Researcher: How can a nanobody grip strands where glycines leave the backbone exposed amid greasy and charged side chains? That is the problem posed by this site on a DUF2442 domain-containing protein from Spirosomataceae.

The target is: MTFPAITSVGGLGKYKLYITFADGVEGEVDLKHLADRGVFKIWEEQDIFDKVYIDPDTKSIAWNEQIDLCPDTFYLELRKMTFQEWQQQTNSYAYH

The starting nanobody is: QVQLVESGGGLVQAGGSLRLSCAASGFTFGINIVAWYRQAPGKEREWVAAIVTRPGYTRYADSVKGRFTISRDNAKNTVYLQMNSLKPEDTAVYYCNVNSVEEGKPSRQYWGQGTQVTVSA

The two are predicted to dock like this:
Amino acid sequence: MTFPAITSVGGLGKYKLYITFADGVEGEVDLKHLADRGVFKIWEEQDIFDKVYIDPDTKSIAWNEQIDLCPDTFYLELRKMTFQEWQQQTNSYAYH
Amino acid sequence: QVQLVESGGGLVQAGGSLRLSCAASGFTFGINIVAWYRQAPGKEREWVAAIVTRPGYTRYADSVKGRFTISRDNAKNTVYLQMNSLKPEDTAVYYCNVNSVEEGKPSRQYWGQGTQVTVSA
Repeated sequence: MTFPAITSVGGLGKYKLYITFADGVEGEVDLKHLADRGVFKIWEEQDIFDKVYIDPDTKSIAWNEQIDLCPDTFYLELRKMTFQEWQQQTNSYAYH
Repeated sequence: QVQLVESGGGLVQAGGSLRLSCAASGFTFGINIVAWYRQAPGKEREWVAAIVTRPGYTRYADSVKGRFTISRDNAKNTVYLQMNSLKPEDTAVYYCNVNSVEEGKPSRQYWGQGTQVTVSA
């Protein structure tokens, strides 16, 4: 079983995104904790945080060819689940 | 075919009001995220406001909070930006941005061609 696909993403300002998933899960995520780390400094340096998109090939949350994030972490955050809890839910459906 | 058309821009004196419209055709604003951006000459584009059309969640840039209101009319498939207490600093081309959501298809960003807002002192 795989995570639901991301279906939309958009900027809400101040390093926040609103994200929707194919199964109807949606919500706001805050990325401020990444804004001063490594490659993500480009958000401020080039003012591109609001140019977020879904990469059509990888289905990742992206800002350019070099900077992206896997949406599965945000799915788990919005569901308020750990990866282990998600696996257990998925495995229960598959084995029963 | 998917199109976004902004309207409602113009010339207005400081302290005045304008209402911008972003009309969509070829899709609905269902669970889409609709945002307004602006770009003044010689400056970087900046985010102004956003609405998640379900459930009508709104956010604003600090520079416009309390003066601008984003809203939607689902019957007209249109998103509005009510701009009050306009300042010369609000002079820019305003763009509507929509992230389209279609089941089984890649997500796409759509941008309008923009509408000019000019605020004179």

Modeller: Every structure and outcome here is computed, with no binding measured. Numbering runs sequentially along each chain rather than following an antibody scheme, and mutations are always in the binder.

Researcher: With isoleucine 33 to methionine and arginine 54 to serine, is binding tightened or loosened?

Modeller: Loosened, by prediction. Ile33 in CDR1 rests on target Gly10, while Arg54 in CDR2 grazes target Glu26. The candidate has no reliable placement, so neither mutation can be singled out.

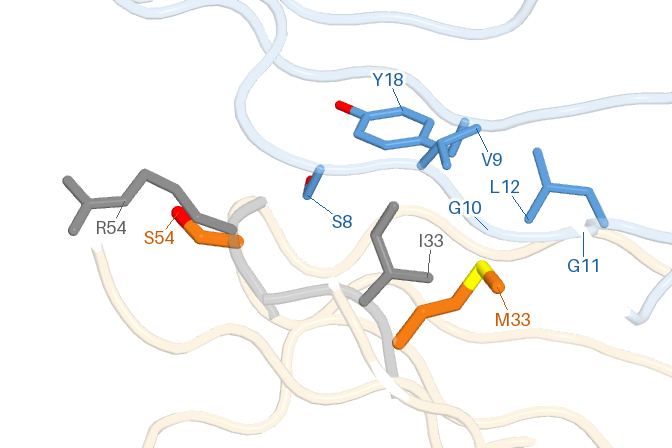
Isoleucine 33 to methionine and arginine 54 to serine near target Gly10 and Tyr18, with old side chains gray, new ones orange and target residues blue. Throughout, dashed lines are the polar contacts of just the one model drawn; the text goes by what most predictions agree on, which may be fewer bonds.

Researcher: Rank asparagine 99 to tryptophan plus glutamine 109 to arginine against the running best.

Modeller: The running best is predicted to bind more strongly. These CDR3 positions skim target Val9 and Gly10, and Lys51 and Val52, respectively. The candidate's pose is uncertain; added bulk, or positive charge near lysine, may interfere.

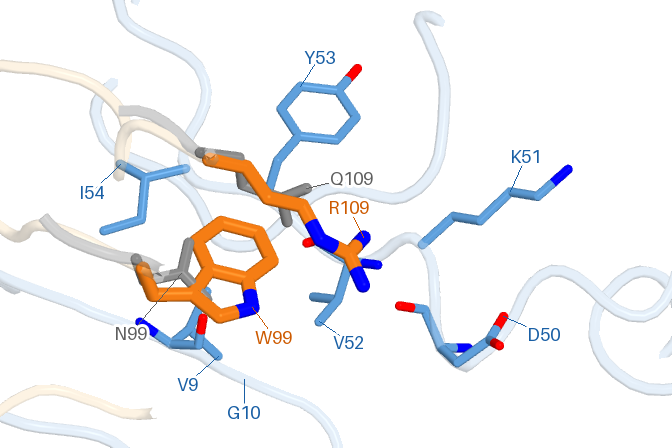
Asparagine 99 to tryptophan and glutamine 109 to arginine, overlaid on the earlier pose near target Val9 and Lys51.

Researcher: Does tyrosine 57 to proline with serine 107 to aspartate weaken or strengthen association?

Modeller: It weakens the modelled association, leaving no dependable pose. Tyr57 in CDR2 lies against target Tyr18 and hydrogen-bonds to target Glu28, a bond proline cannot donate. Ser107 in CDR3 only brushes target Ile54.

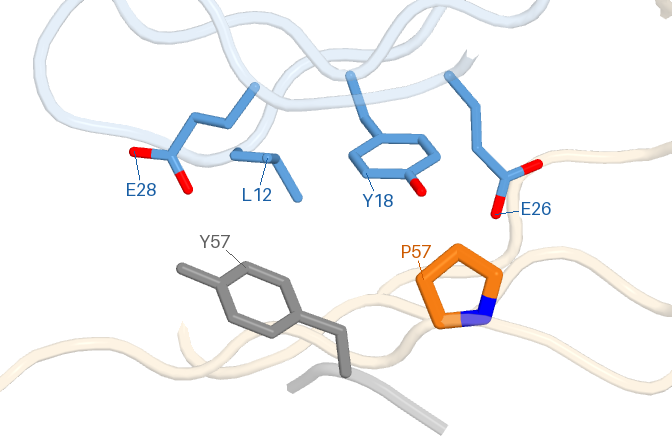
Tyrosine 57 to proline near target Tyr18 and Glu28.

Researcher: Would valine 52 to leucine and arginine 59 to tyrosine help or hurt?

Modeller: Hurt, the prediction says. In CDR2, Val52 meets target Tyr18, and Arg59 forms a salt bridge with target Glu28. Tyrosine lacks that charge, though the candidate's own contacts are unresolved.

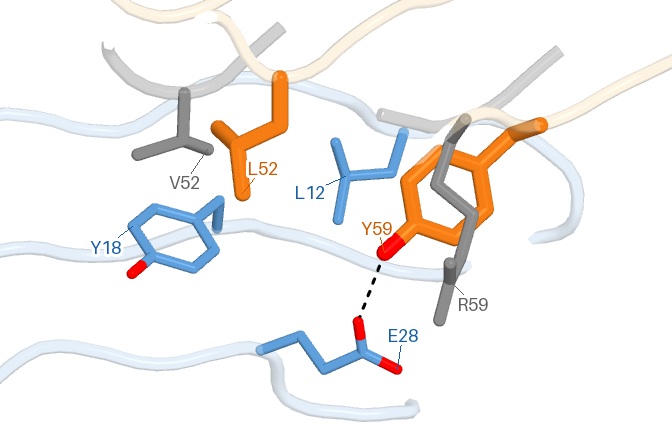
Arginine 59 to tyrosine and valine 52 to leucine near target Tyr18 and Glu28.

Researcher: With valine 52 to lysine, tyrosine 57 to aspartate and proline 106 to valine, is binding tighter or looser?

Modeller: Looser, as modelled, with no settled pose. Charges replace binder side chains that pack against target Tyr18, and aspartate might repel target Glu28. Pro106 in CDR3 has only glancing contact with target Pro56 to lose.

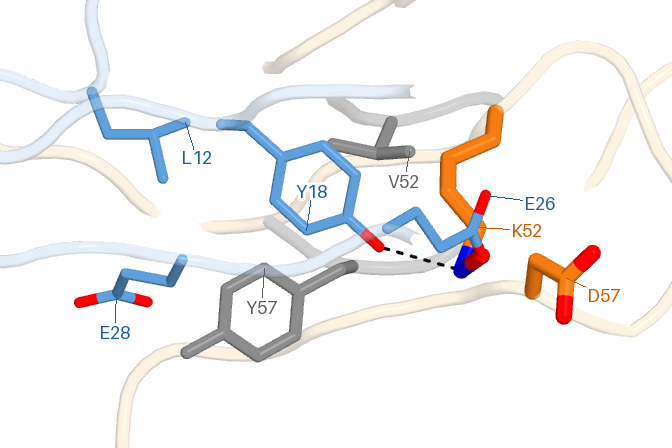
Valine 52 to lysine and tyrosine 57 to aspartate near target Tyr18 and Glu28.

Researcher: How does proline 55 to asparagine with serine 100 to tyrosine rank against the running best?

Modeller: The candidate is predicted stronger, and both mutations carry forward. Pro55 in CDR2 hardly reaches target Tyr18 and Glu26, whereas asparagine's amide hydrogen-bonds to both. That plausibly helps, but position 100, despite lacking steady contact before or after, could contribute.

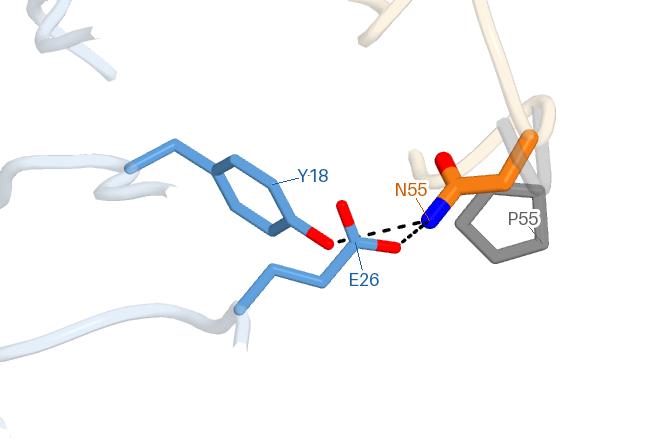
Proline 55 to asparagine near target Tyr18 and Glu26.

Researcher: Does asparagine 99 to glutamate with glutamine 109 to glycine weaken or strengthen association?

Modeller: Weakens it, by prediction, and the placement becomes doubtful. Gln109 now hydrogen-bonds to the backbone of target Asp50, and glycine removes its side chain. Glutamate adds charge where Asn99 skims target Gly10.

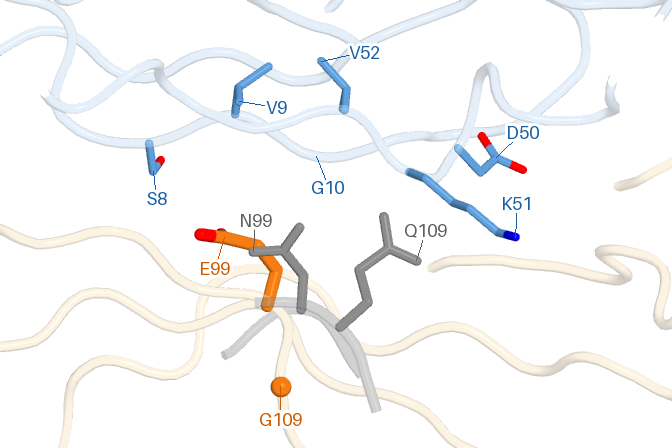
Asparagine 99 to glutamate and glutamine 109 to glycine near target Gly10 and Asp50.

Researcher: Would valine 52 to proline and arginine 54 to tyrosine help or hurt?

Modeller: Hurt badly, as computed, with no trustworthy pose. Arg54 now makes a salt bridge with target Glu26, which tyrosine cannot replace. Proline might also distort the backbone where Val52 meets target Tyr18.

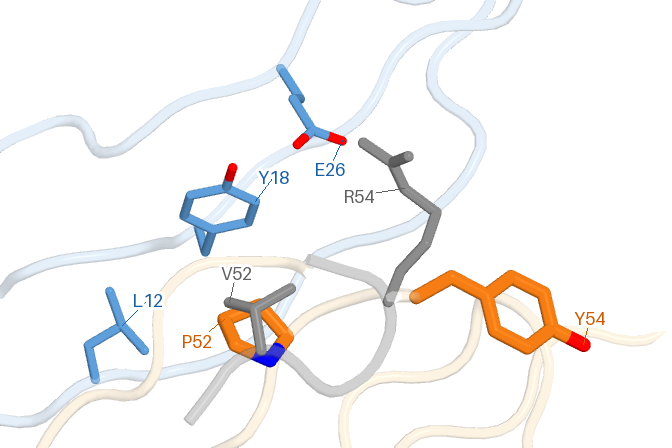
Valine 52 to proline and arginine 54 to tyrosine near target Tyr18 and Glu26.

Researcher: With valine 101 to asparagine and serine 107 to proline, is binding tightened or loosened?

Modeller: Tightened, by prediction, so both stay. Val101 merely grazes target Ser8; Asn101 pairs backbone to backbone with target Val9 and also hydrogen-bonds to the backbones of target Val9 and Val52. An amide seems suited to those exposed peptide groups.

Pro107 settles against target Tyr53, which serine scarcely reaches. Elsewhere, binder Glu103 gains a backbone pairing with target Thr7, while binder Asn55 loses its bond to target Glu26.

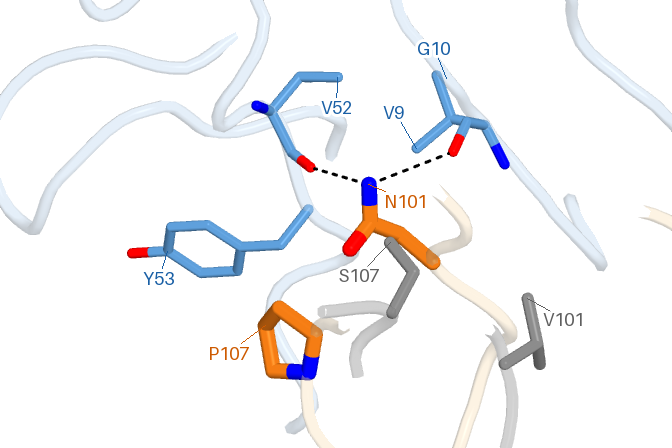
Valine 101 to asparagine and serine 107 to proline near target Val9 and Tyr53, with the old binder overlaid on the new pose.

Researcher: Rank isoleucine 33 to methionine plus asparagine 101 to arginine against the running best.

Modeller: The running best is predicted far stronger. Its Ile33 covers target Gly10 and Leu12, and arginine may be too long to reproduce Asn101's bonds to the target backbone. The candidate cannot be placed reliably.

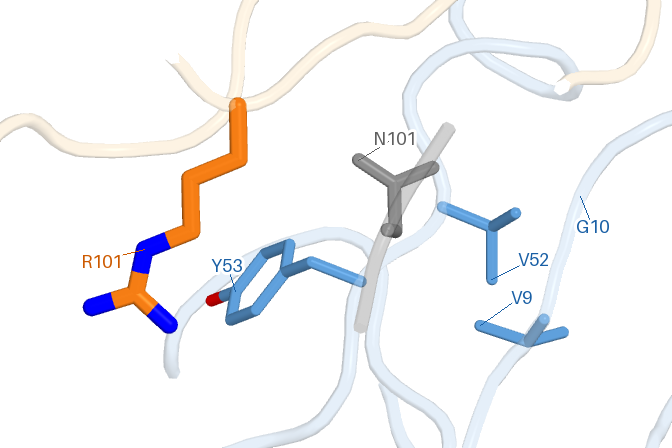
Asparagine 101 to arginine, overlaid on the earlier pose near target Val9 and Val52.

Researcher: Does isoleucine 33 to tryptophan with proline 107 to tyrosine weaken or strengthen association?

Modeller: Weakens it greatly, as modelled. Trp33 trades target Leu12 for Gly11, and Tyr107 still meets target Tyr53. Despite a new salt bridge elsewhere, binder Asn101 loses its packing and backbone pairing with target Val9, suggesting the larger rings disturb the fit.

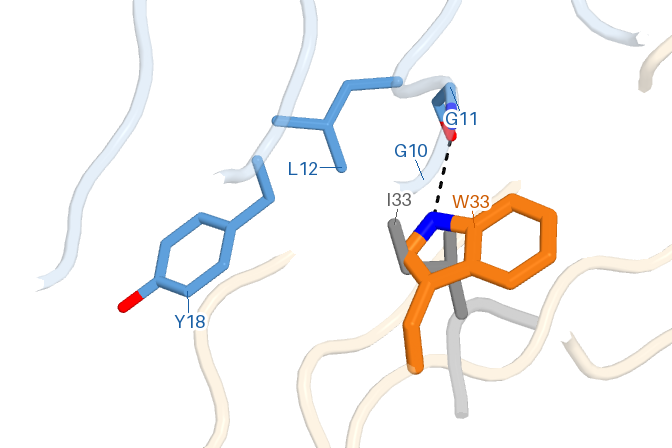
Isoleucine 33 to tryptophan near target Gly10, Gly11 and Leu12.

Researcher: Would phenylalanine 29 to serine, asparagine 55 to proline and proline 107 to serine help or hurt?

Modeller: Hurt considerably, by prediction. Position 29 has no steady contact either way. Pro55 forfeits the bond to target Tyr18, and Ser107 swaps packing on target Tyr53 for a bond to target Val52's backbone. Binder Asn101 also loses some bonding to the target backbone.

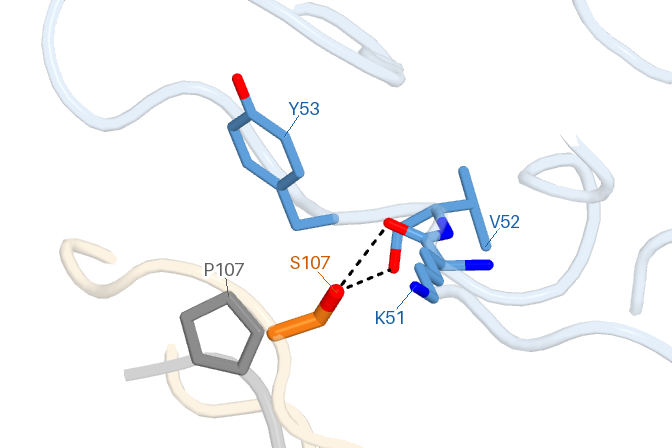
Proline 107 to serine near target Val52 and Tyr53.

Researcher: With tyrosine 57 to tryptophan and asparagine 101 to aspartate, is binding tightened or loosened?

Modeller: Much loosened, as computed, with the pose unresolved. Tryptophan lacks the hydroxyl Tyr57 offers target Glu28. Aspartate keeps asparagine's shape, but its side chain cannot donate hydrogen bonds, which may matter beside the backbones of target Val9 and Val52.

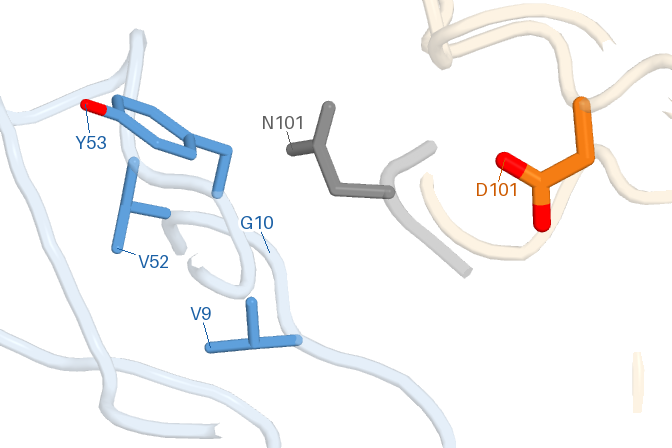
Asparagine 101 to aspartate, overlaid on the earlier pose near target Val9 and Val52.

Researcher: Which binds more strongly, the running best or asparagine 55 to leucine with tyrosine 57 to glycine?

Modeller: The running best, by a wide predicted margin. Leu55 touches target Glu26 but loses the hydrogen bond to target Tyr18. Gly57 gives up tyrosine's contacts with target Leu12, Tyr18 and Glu28, probably leaving that patch poorly covered.

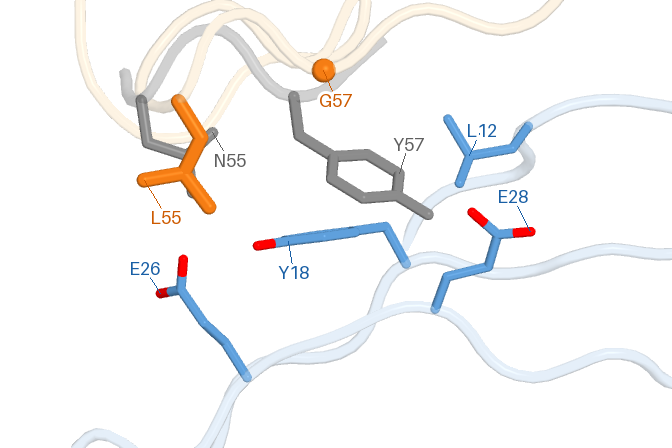
Tyrosine 57 to glycine and asparagine 55 to leucine near target Tyr18, Glu26 and Glu28.

Researcher: Does isoleucine 33 to leucine with valine 52 to arginine weaken or strengthen association?

Modeller: Weakens it sharply in the prediction, which offers no firm pose. Leucine alters the branching over target Gly10 and Leu12, while arginine brings length and charge to valine's spot against target Tyr18. Either could spoil the packing.

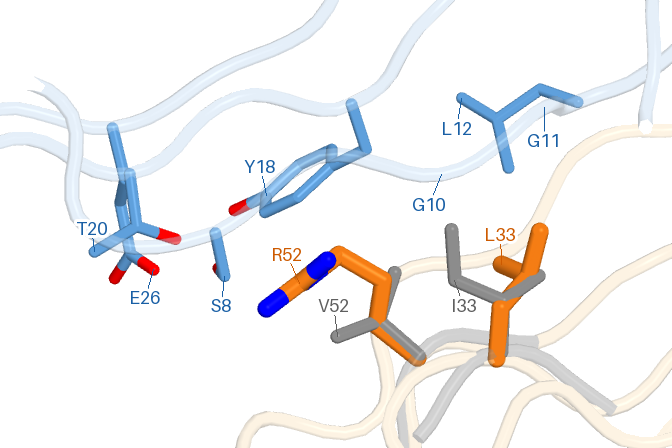
Isoleucine 33 to leucine and valine 52 to arginine, overlaid on the earlier pose near target Gly10 and Tyr18.

Researcher: Would isoleucine 33 to lysine and tyrosine 100 to asparagine help or hurt?

Modeller: Hurt greatly, as modelled, leaving the placement unclear. Lysine may be a poor match for Ile33's nonpolar contact with target Gly10 and Leu12. Tyr100 has no steady target partner, so contacts cannot explain its part.

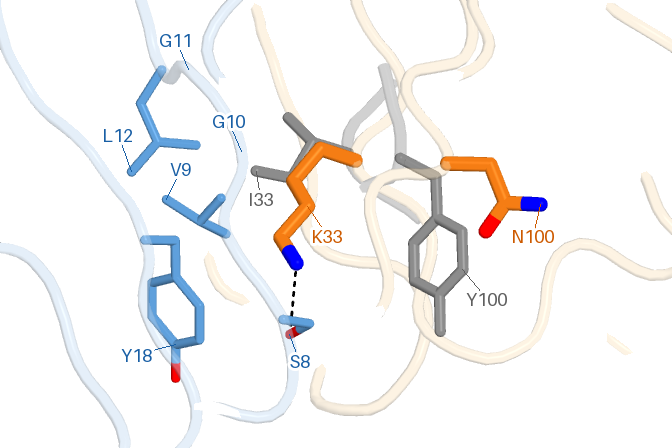
Isoleucine 33 to lysine and tyrosine 100 to asparagine, with target Gly10 and Leu12.

Researcher: With isoleucine 33 to leucine, arginine 54 to tryptophan and glutamate 103 to lysine, is binding tighter or looser?

Modeller: Looser, by prediction, and the binder shifts. The salt bridges from Arg54 to target Glu26 and from Glu103 to target Lys59 disappear. Leu33 moves to target Tyr53 and Pro56, Trp54 meets target Ile48 and Lys51, and Lys103 finds no lasting partner.

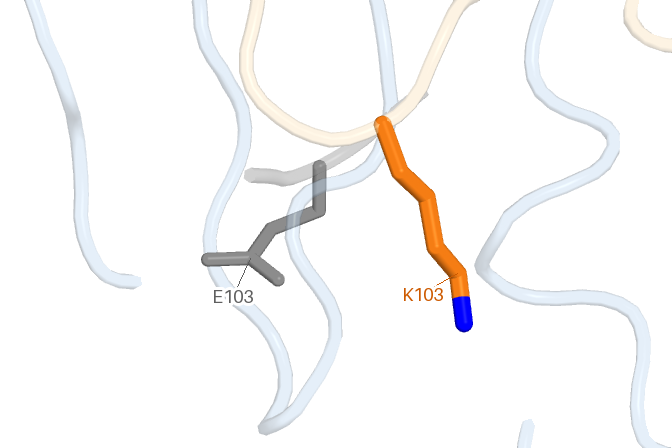
Glutamate 103 to lysine, with the old binder overlaid on the new pose and no target residue close enough to draw.

Researcher: Rank isoleucine 31 to valine, glutamate 102 to asparagine and glutamine 109 to serine against the running best.

Modeller: The candidate is predicted far stronger, and all three mutations stay. Where Glu102 only skims the target, Asn102 packs against target Ser8 and hydrogen-bonds to target Val9's backbone. Position 31 loses a faint touch on target Ser8, and position 109 remains marginal.

Binder Pro106 and Pro107 gain packing on target Tyr53 and Lys51, respectively, although Asn101's hydrogen bonds to target Val9 and Glu103's pairing with target Thr7 vanish. CDR3 may fit better overall, but no mutation is isolated as the cause.

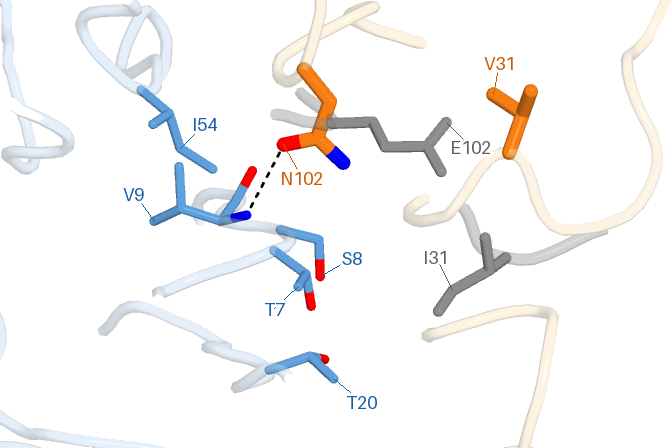
Glutamate 102 to asparagine and isoleucine 31 to valine, with target Ser8 and Val9.

Researcher: Which design is best overall?

Modeller: That last candidate, which ranks far above the start and has a confidently predicted interface.

Its sequence is: QVQLVESGGGLVQAGGSLRLSCAASGFTFGVNIVAWYRQAPGKEREWVAAIVTRNGYTRYADSVKGRFTISRDNAKNTVYLQMNSLKPEDTAVYYCNVNYNNEGKPPRSYWGQGTQVTVSA

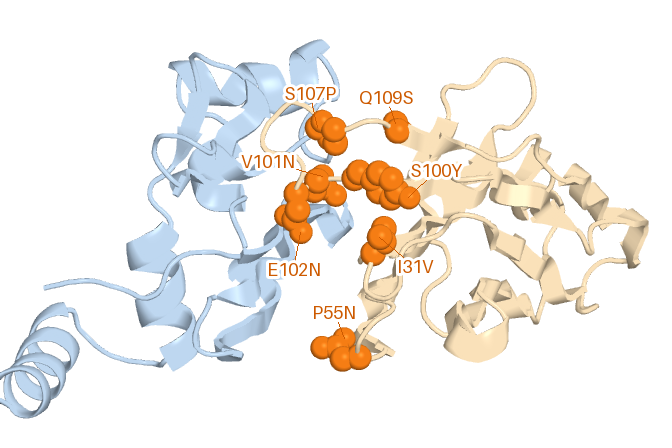
The final complex, with the target pale blue, the binder pale orange and side chains that differ from the start as orange spheres.

Researcher: What does this target want from a binder?

Modeller: The predictions favor compact, branched hydrophobes: Ile33 over target Gly10 and Leu12, and Val52 against target Tyr18. Around that tyrosine and target Glu26 and Glu28, they favor the binder's positive Arg54, the amide of Asn55, and the ring and hydroxyl of Tyr57. Framework Trp47 covers target Leu12 and Gly13, and Tyr37 bonds to target Asp50, though neither is varied.

In CDR3, they favor short neutral amides at 101 and 102, bonding to the target backbone at Asp50, Val52 and Val9, and prolines at 106 and 107 against target Tyr53. They disfavor replacing binder Ile33, Val52 or Tyr57, removing the charge at 54, or adding charge at 101. Because the mutations come in groups, each single-position preference remains an inference.